# Mutating a minibinder against a WbqC-like protein

The target is a WbqC-like protein from Bacteroidia.

Target sequence: MKNSKALLATSFFAPIQYYSKLIQYPEITIEQWENYSKQSYRNRCNILGANGVLPLSIPVAKATNKKVLTKDVKISHDTNWQKLHWKGIEAAYKSSPFYEYYIDDLERFFTQKWNYLLEYNNEIQKEIFGILEIEPNIHFTDDFIEFGPNEFDDFREIIHPKASKSETDNAFIANKYTQVFGDKFGFIENLSILDLIFNLGPDSLNYLESSITKR

Starting binder: DIYDELERLFRRVVRDARRSRRPLRLLLEFLRLMSRRADDYVRRRFDDDDDDDDDDDDRDRVREELRRTRRAIFRRLRRAFRRNPNLRRFRRRR

This is the structural model for those sequences.
Amino acid sequence: MKNSKALLATSFFAPIQYYSKLIQYPEITIEQWENYSKQSYRNRCNILGANGVLPLSIPVAKATNKKVLTKDVKISHDTNWQKLHWKGIEAAYKSSPFYEYYIDDLERFFTQKWNYLLEYNNEIQKEIFGILEIEPNIHFTDDFIEFGPNEFDDFREIIHPKASKSETDNAFIANKYTQVFGDKFGFIENLSILDLIFNLGPDSLNYLESSITKR
Amino acid sequence: DIYDELERLFRRVVRDARRSRRPLRLLLEFLRLMSRRADDYVRRRFDDDDDDDDDDDDRDRVREELRRTRRAIFRRLRRAFRRNPNLRRFRRRR
């Protein structure tokens, strides 16, 4: 059953499936007041490099013994993770058709210091909206006030890097496209939006539209 | 020169896109063409006599200038397509 509203978690360079929801639903709510959940796309994305799928993970500052709300998650700067991510993205996509056209738009996310996970993910998302030339109707939760049950199609746990946690999403079709290392590994589904924009460029929105099942 | 050539290619693709039934395909072909022409220019200019380390620095500088120029042309092209009624399908279908 489909609702007119989708409920999403924050997501780091979100997978293609996530972006399919952003263009499918007339209203999007992004949850910011939930308890933070590790081992998810909230702080991790998957790209395809020369050695296979490469996870890029944002290190988060250790919380005390208390649970922390997603809006309060701080990024750790104990390591130079931004330089490692930048090099990984370059190695994975430098030979892709559109790397050179988009990479400057992303540079500030790897050269400036960012203190909060949520702010970082939101600013990346805005940049990707510009690249895709879309303007989704997005609302962010700003309090513990919950919307009524069953007014949302809730994707916060369905879109997940662990197969045991993800559920079948019959509305999403992972059509094949040429990937930099596809000859070596075959087509790898549902990678970061980075894989789509660097390989398909201006055709990325058409791909996203084709990834949505019509009734 | 290469910059004039890229500008001429840009003007041609904009003109052709107004009459094209598949302006997105034309755009993608143009972007690939720009990349090839820039790479060919750099190769021809710096491959003939490269016994000098200063040539490596100059090659990298020119390559980066061409990349930035092509990036700027790409943004101009997207902006022009956004405002053309025949190209609304290029941007969005809603």

All structures and binding effects described here are computed predictions, not measurements.

## 1. R15->D, R71->K, R91->Y

On the binder's helix 3, R71 forms a salt bridge with target D105. R15 on helix 1 has no lasting contact, and loop residue R91 grazes target E133 and L205. What do R15->D, R71->K and R91->Y do together?

Predicted binding hardly changes, so the starting design remains the current lead. K71 keeps the bridge, suggesting that either positive side chain can serve. Y91 rests against target D203 and N206, but the binder shifts and loses hydrogen bonds to target Y101.

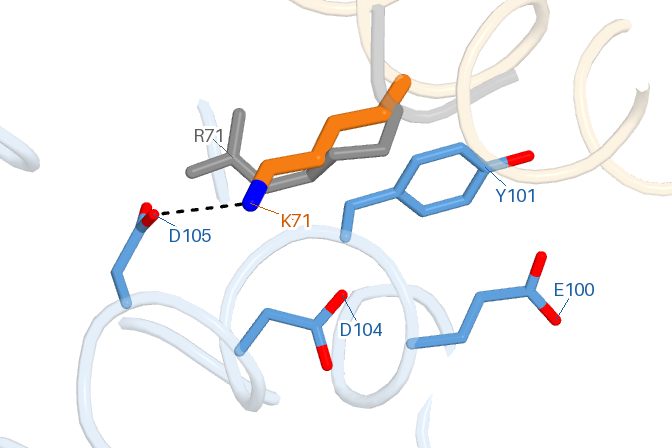
R71->K near target E100, Y101, D104 and D105, with the old side chain gray, the new one orange and target residues blue. Only one of the repeated predictions is pictured each time, with dashes for its possible hydrogen bonds; the discussion ignores those that don't recur across predictions.

## 2. R78->L

R78 on helix 3 pairs with target E133 and hydrogen-bonds to the target backbone at G130 and I131. How does R78->L fare, trading charge for a shorter hydrocarbon?

Predicted affinity rises, and this mutant becomes the current lead. The binder resettles, with L78 against target P202 and F74 reaching target F98, while helix 2 gives up some contacts. An uncharged side chain that meets the proline ring seems to suit this spot better than arginine.

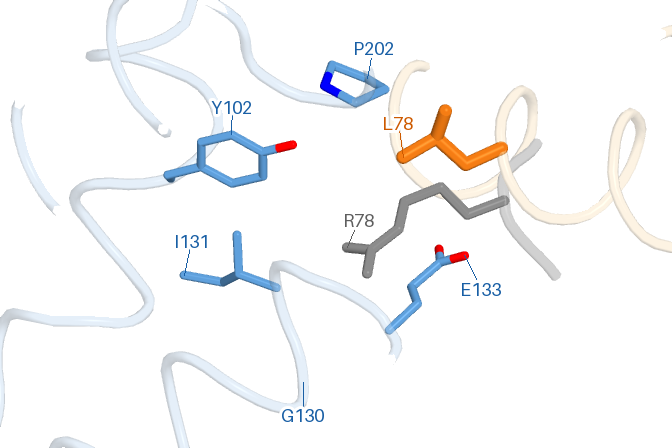
R78->L among target Y102, G130, I131, E133 and P202.

## 3. R70->S, R71->A, F90->K

On helix 3, R70 bridges to target E100, and R71 to target D104 and D105. Loop residue F90 lies against target P202. What follows from R70->S, R71->A and F90->K?

Predicted binding is far weaker, and the current lead stays. The mutant cannot be placed reliably on the target. Serine and alanine cannot balance the target's acidic patch, which is a plausible cause, though the loop mutation may contribute.

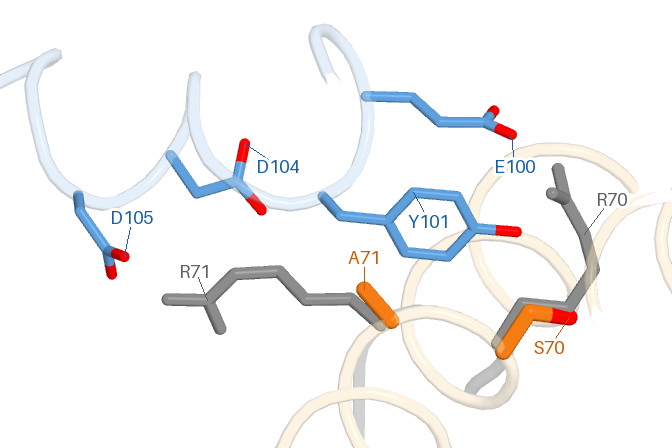
R71->A and R70->S, overlaid on the earlier pose, with target E100, Y101, D104 and D105.

## 4. L24->N, M34->Y, R70->Y

On helix 2, L24 touches target D203 and M34 brushes target Y101, while R70 pairs with target E100. Where do L24->N, M34->Y and R70->Y take the design?

Predicted affinity falls sharply, and the mutations are dropped. No dependable binding pose emerges. The mutant loses a charge, makes a packing residue polar and adds bulky rings, and any of these could be responsible.

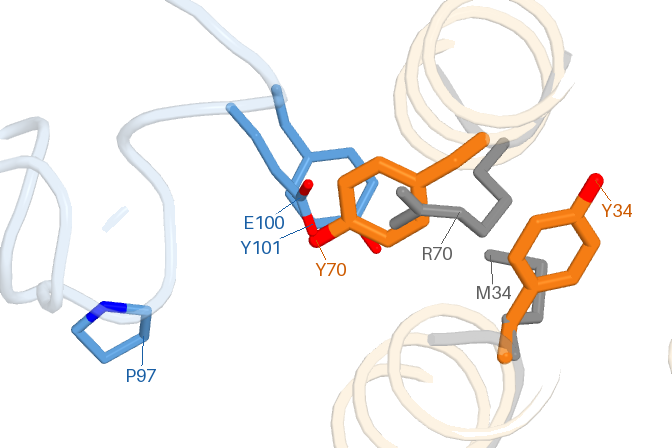
R70->Y and M34->Y, overlaid on the earlier pose, with target P97, E100 and Y101.

## 5. S35->K, L87->F, R91->Y

In the current lead, neither S35 on helix 2 nor loop residue L87 holds a steady contact, and R91 only skims target L205 and E209. What happens with S35->K, L87->F and R91->Y?

Predicted binding is stronger, and all three mutations join the current lead. Y91 packs against target P202, K35 just reaches target E100, and F87 has no regular partner. Aromatic rings sit well on proline, so Y91 may help, but the same mutation brings no net gain with its companions in the first mutant.

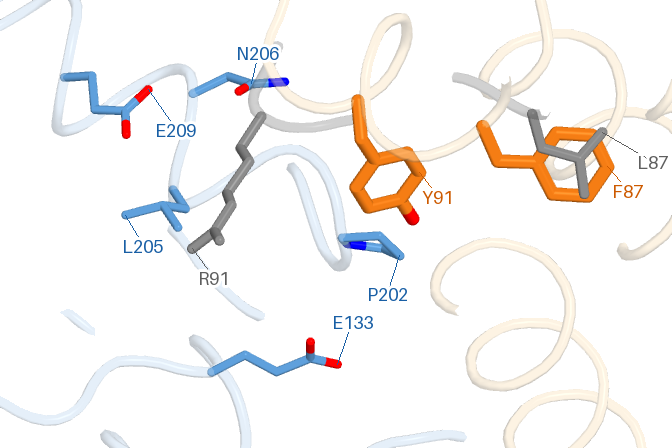
R91->Y and L87->F with target E133, P202, L205, N206 and E209.

## 6. K35->L, F74->Q

F74 on helix 3 nestles among target F98, Y101, Y102 and P202, while K35 lightly touches target E100. How does the binder respond to K35->L and F74->Q?

There is a large fall in predicted affinity, leaving the current lead in place. Without a trustworthy pose, new contacts cannot be read. Position 74 is the likelier cause, since polar glutamine is a poor substitute for a flat, nonpolar ring among other rings.

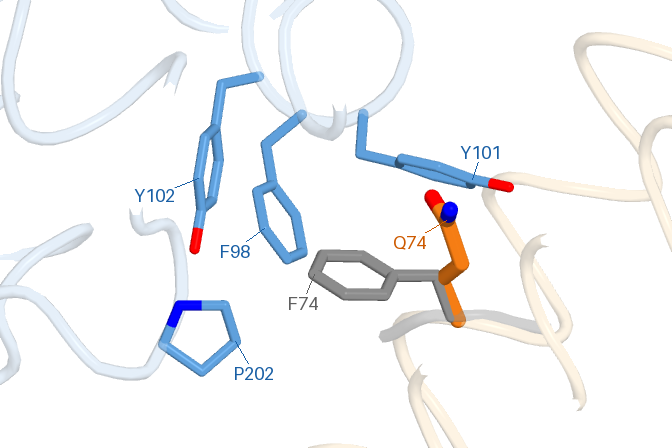
F74->Q, overlaid on the earlier pose, with target F98, Y101, Y102 and P202.

## 7. R22->E, F81->L

Neither the binder's loop residue R22 nor F81 on helix 3 consistently touches the target. What comes of R22->E and F81->L?

Predicted affinity rises, making this the current lead. The binder shifts, so that R93 hydrogen-bonds to the backbone of target I23, while Y91 leaves target P202. Neither new residue makes a steady contact, and the contacts do not readily explain the gain.

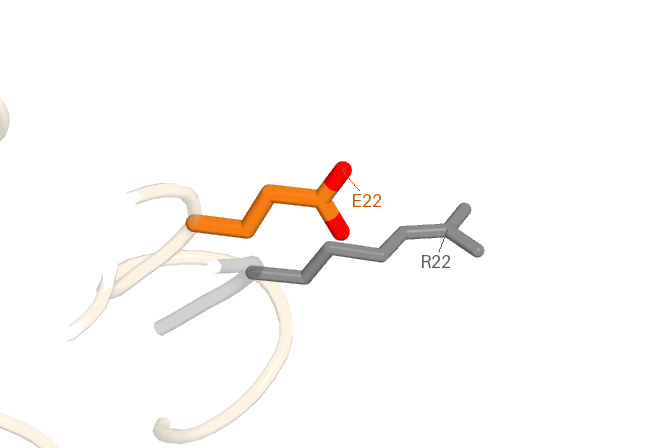
R22->E, with no target residue near enough to draw.

## 8. L78->M

The binder's L78 sits against target P202. What does L78->M, with its longer, more flexible chain, do there?

Predicted binding stays level, and the current lead keeps leucine. M78 meets the same proline despite a shift in pose, suggesting that the exact shape here matters little.

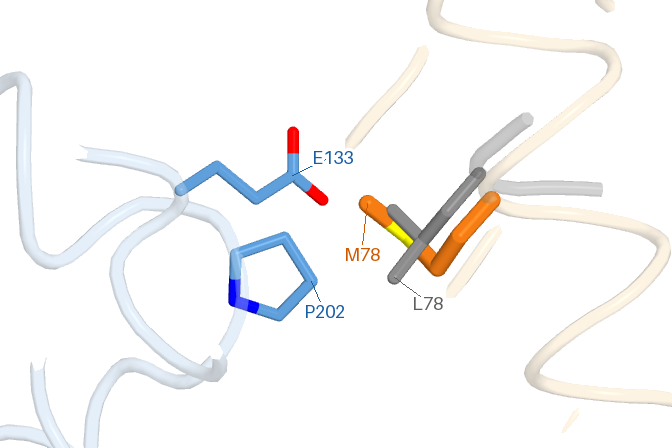
L78->M beside target E133 and P202.

## 9. L78->Q, F90->L

L78 still touches target P202, whereas F90 in the binder's loop now has no lasting contact. What about L78->Q with F90->L?

Predicted affinity is essentially unchanged, and neither mutation is kept. Q78 packs against target P202 and E133 and hydrogen-bonds to target Y102 and the backbone of I131. Those bonds may repay the cost of taking an amide out of water.

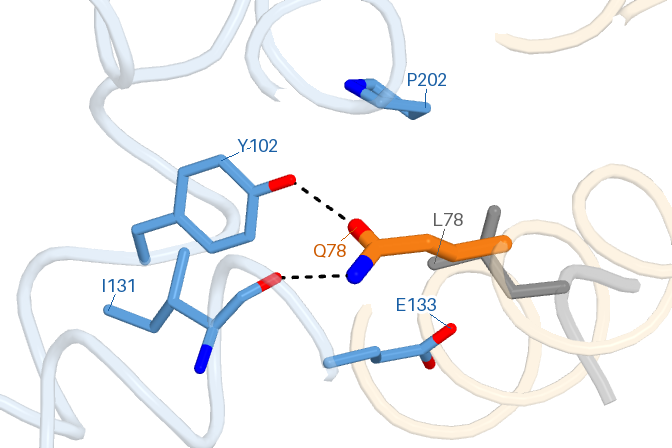
L78->Q with target Y102, I131, E133 and P202.

## 10. L27->Q, R71->N, R93->H

L27 on helix 2 contacts target P202. R71 lies along target Y101 and D104 and bridges to D105, while loop residue R93 touches and hydrogen-bonds to target I23. How do L27->Q, R71->N and R93->H play out?

Predicted binding is much weaker, so the current lead stands. The mutant finds no convincing pose. A lost salt bridge and a polar group beside the proline are both reasonable suspects, but the three effects cannot be separated.

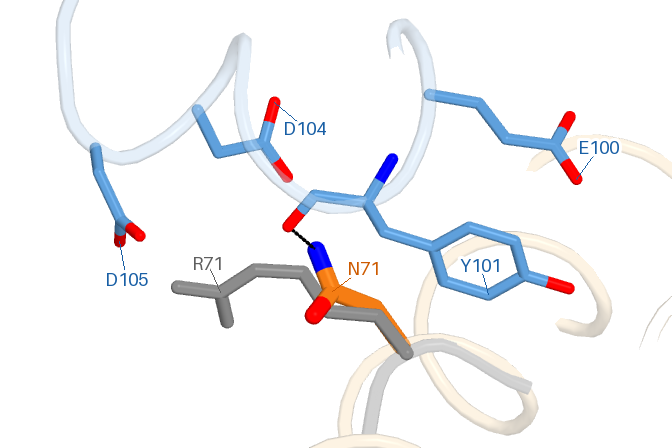
R71->N with target E100, Y101, D104 and D105.

## 11. L24->M, L28->M, F90->G

On helix 2, L24 rests on target D203 and L28 on target F98, while F90 lacks a steady partner. What is the effect of L24->M, L28->M and F90->G?

Stronger predicted binding makes this mutant the current lead. M24 adds a contact with target P202 and M28 with target P97. G90 grazes target E209, and the binder's F87 and Y91 gain backbone hydrogen bonds with target N206 and E209, respectively. Methionine's reach and glycine's flexibility may both contribute.

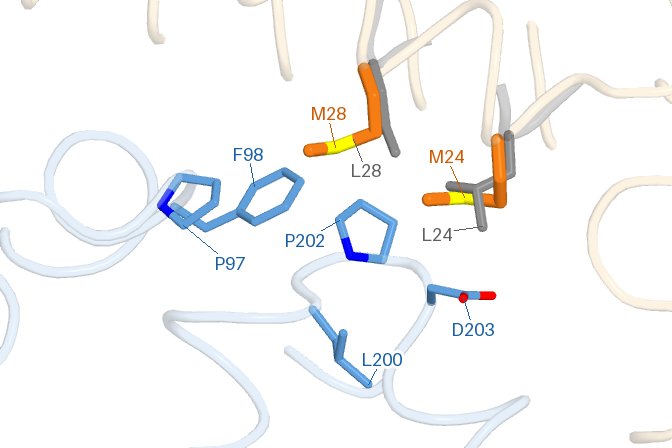
L24->M and L28->M with target P97, F98, L200, P202 and D203.

## 12. F74->W, R89->Y, R94->K

The binder's F74 touches target F98, Y101, Y102 and P202. In its loop, R89 brushes target N206 and R94 hydrogen-bonds to the backbone of target I23. What do F74->W, R89->Y and R94->K bring?

Predicted affinity falls steeply, and none is carried forward. W74 misses target Y102, Y89 has no stable contact, and K94 pairs with target E135 instead. The binder's F87 and R88 also lose hydrogen bonds. Tryptophan may be too large for the site, or the loop may be disturbed.

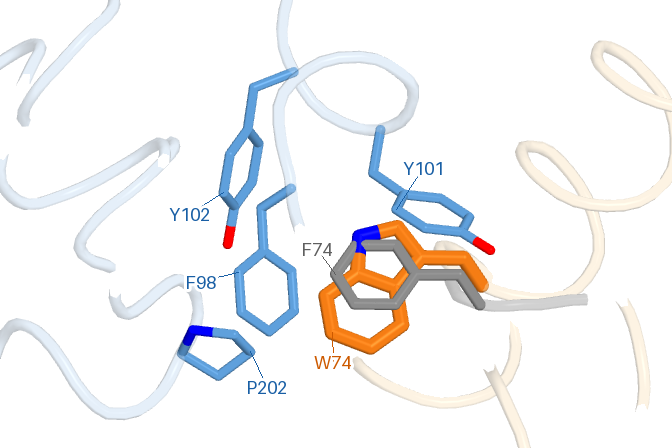
F74->W among target F98, Y101, Y102 and P202.

## 13. L27->Y, L31->V, F87->Y

On helix 2, L27 meets target P202, and L31 meets target F98 and Y101. Loop residue F87 also touches that proline and shares a backbone hydrogen bond with target N206. How do L27->Y, L31->V and F87->Y compare?

Predicted binding is weaker by a wide margin, and the current lead is retained. V31 keeps its partners, but the binder moves, Y27 loses steady contact and Y87 only skims the target. Bulkier or more polar side chains around target P202 may spoil the fit.

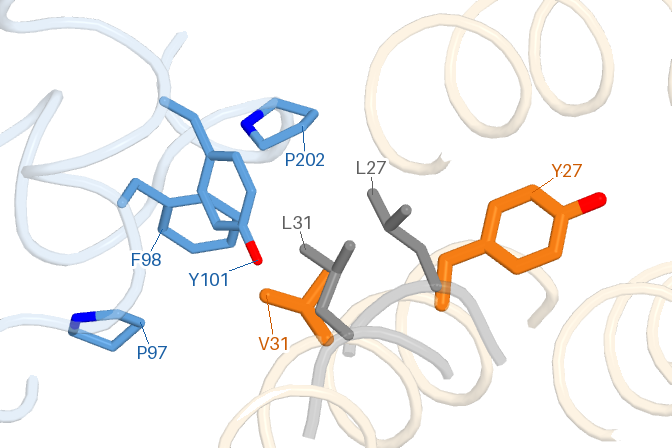
L31->V and L27->Y with target P97, F98, Y101 and P202.

## 14. R71->F, F87->Y, R89->M

The binder's R71 lies against target Y101 and bridges to D104 and D105. Its F87 engages target P202 and N206, and R89 grazes the latter. What results from R71->F, F87->Y and R89->M?

Predicted affinity falls a long way, so the mutant is set aside. F71 still touches target Y101 but cannot form salt bridges. Y87 trades the proline contact for a hydrogen bond to target E133, and M89 remains marginal. Lost charge at 71 and lost packing at 87 could each matter.

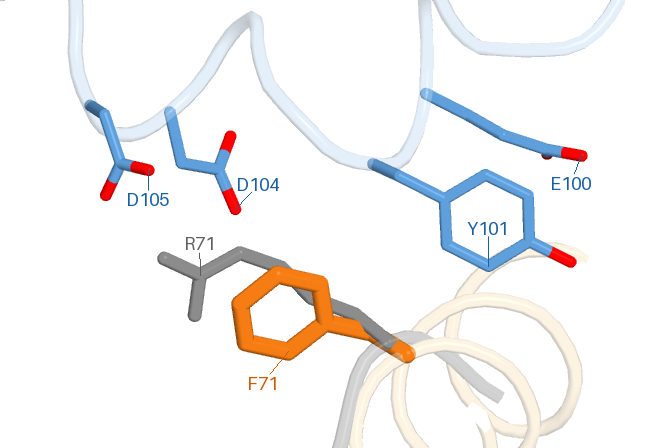
R71->F with target E100, Y101, D104 and D105.

## 15. V14->A

V14 on the binder's helix 1 makes no sustained contact with the target. Does V14->A change anything?

Predicted binding is about the same, and the current lead keeps valine. A14 has no steady contact either, which probably explains the indifference.

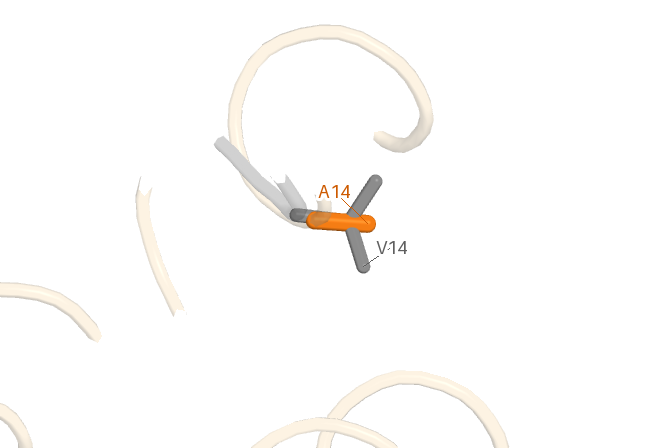
V14->A, with no target residue close enough to show.

## The resulting design

The best design is mutant 11, whose predicted binding is far stronger than that of the start. It carries R22->E, L24->M, L28->M, S35->K, R78->L, F81->L, L87->F, F90->G and R91->Y.

Final binder: DIYDELERLFRRVVRDARRSREPMRLLMEFLRLMKRRADDYVRRRFDDDDDDDDDDDDRDRVREELRRTRRAIFRRLLRALRRNPNFRRGYRRR

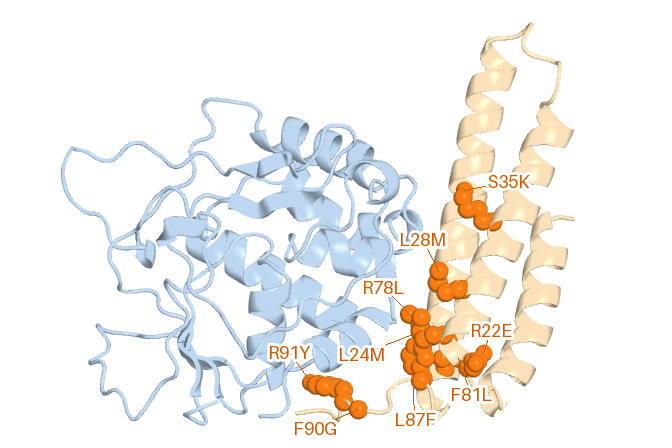
The final complex, with the target pale blue, the binder pale orange and side chains that differ from the start as orange spheres.

So what does this target want? The predictions favor nonpolar cover for target P97, F98, Y101, Y102 and P202, supplied by binder methionines at 24 and 28, leucines at 27 and 31, and phenylalanine at 74. At binder position 78, leucine is favored over arginine, and methionine or glutamine appears tolerated.

They also favor positive side chains at binder positions 67, 70 and 71, facing target E100, D104 and D105, and at 82 and 88, facing target E133. In the binder's terminal loop, F87 and Y91 extend the packing over target P202, I134 and L205.

The predictions disfavor mutants that remove the charge at binder position 70 or 71, put glutamine or a larger ring at 27 or 74, or place tyrosine at 87. Each of these changes comes with other mutations, so its individual cost remains an inference.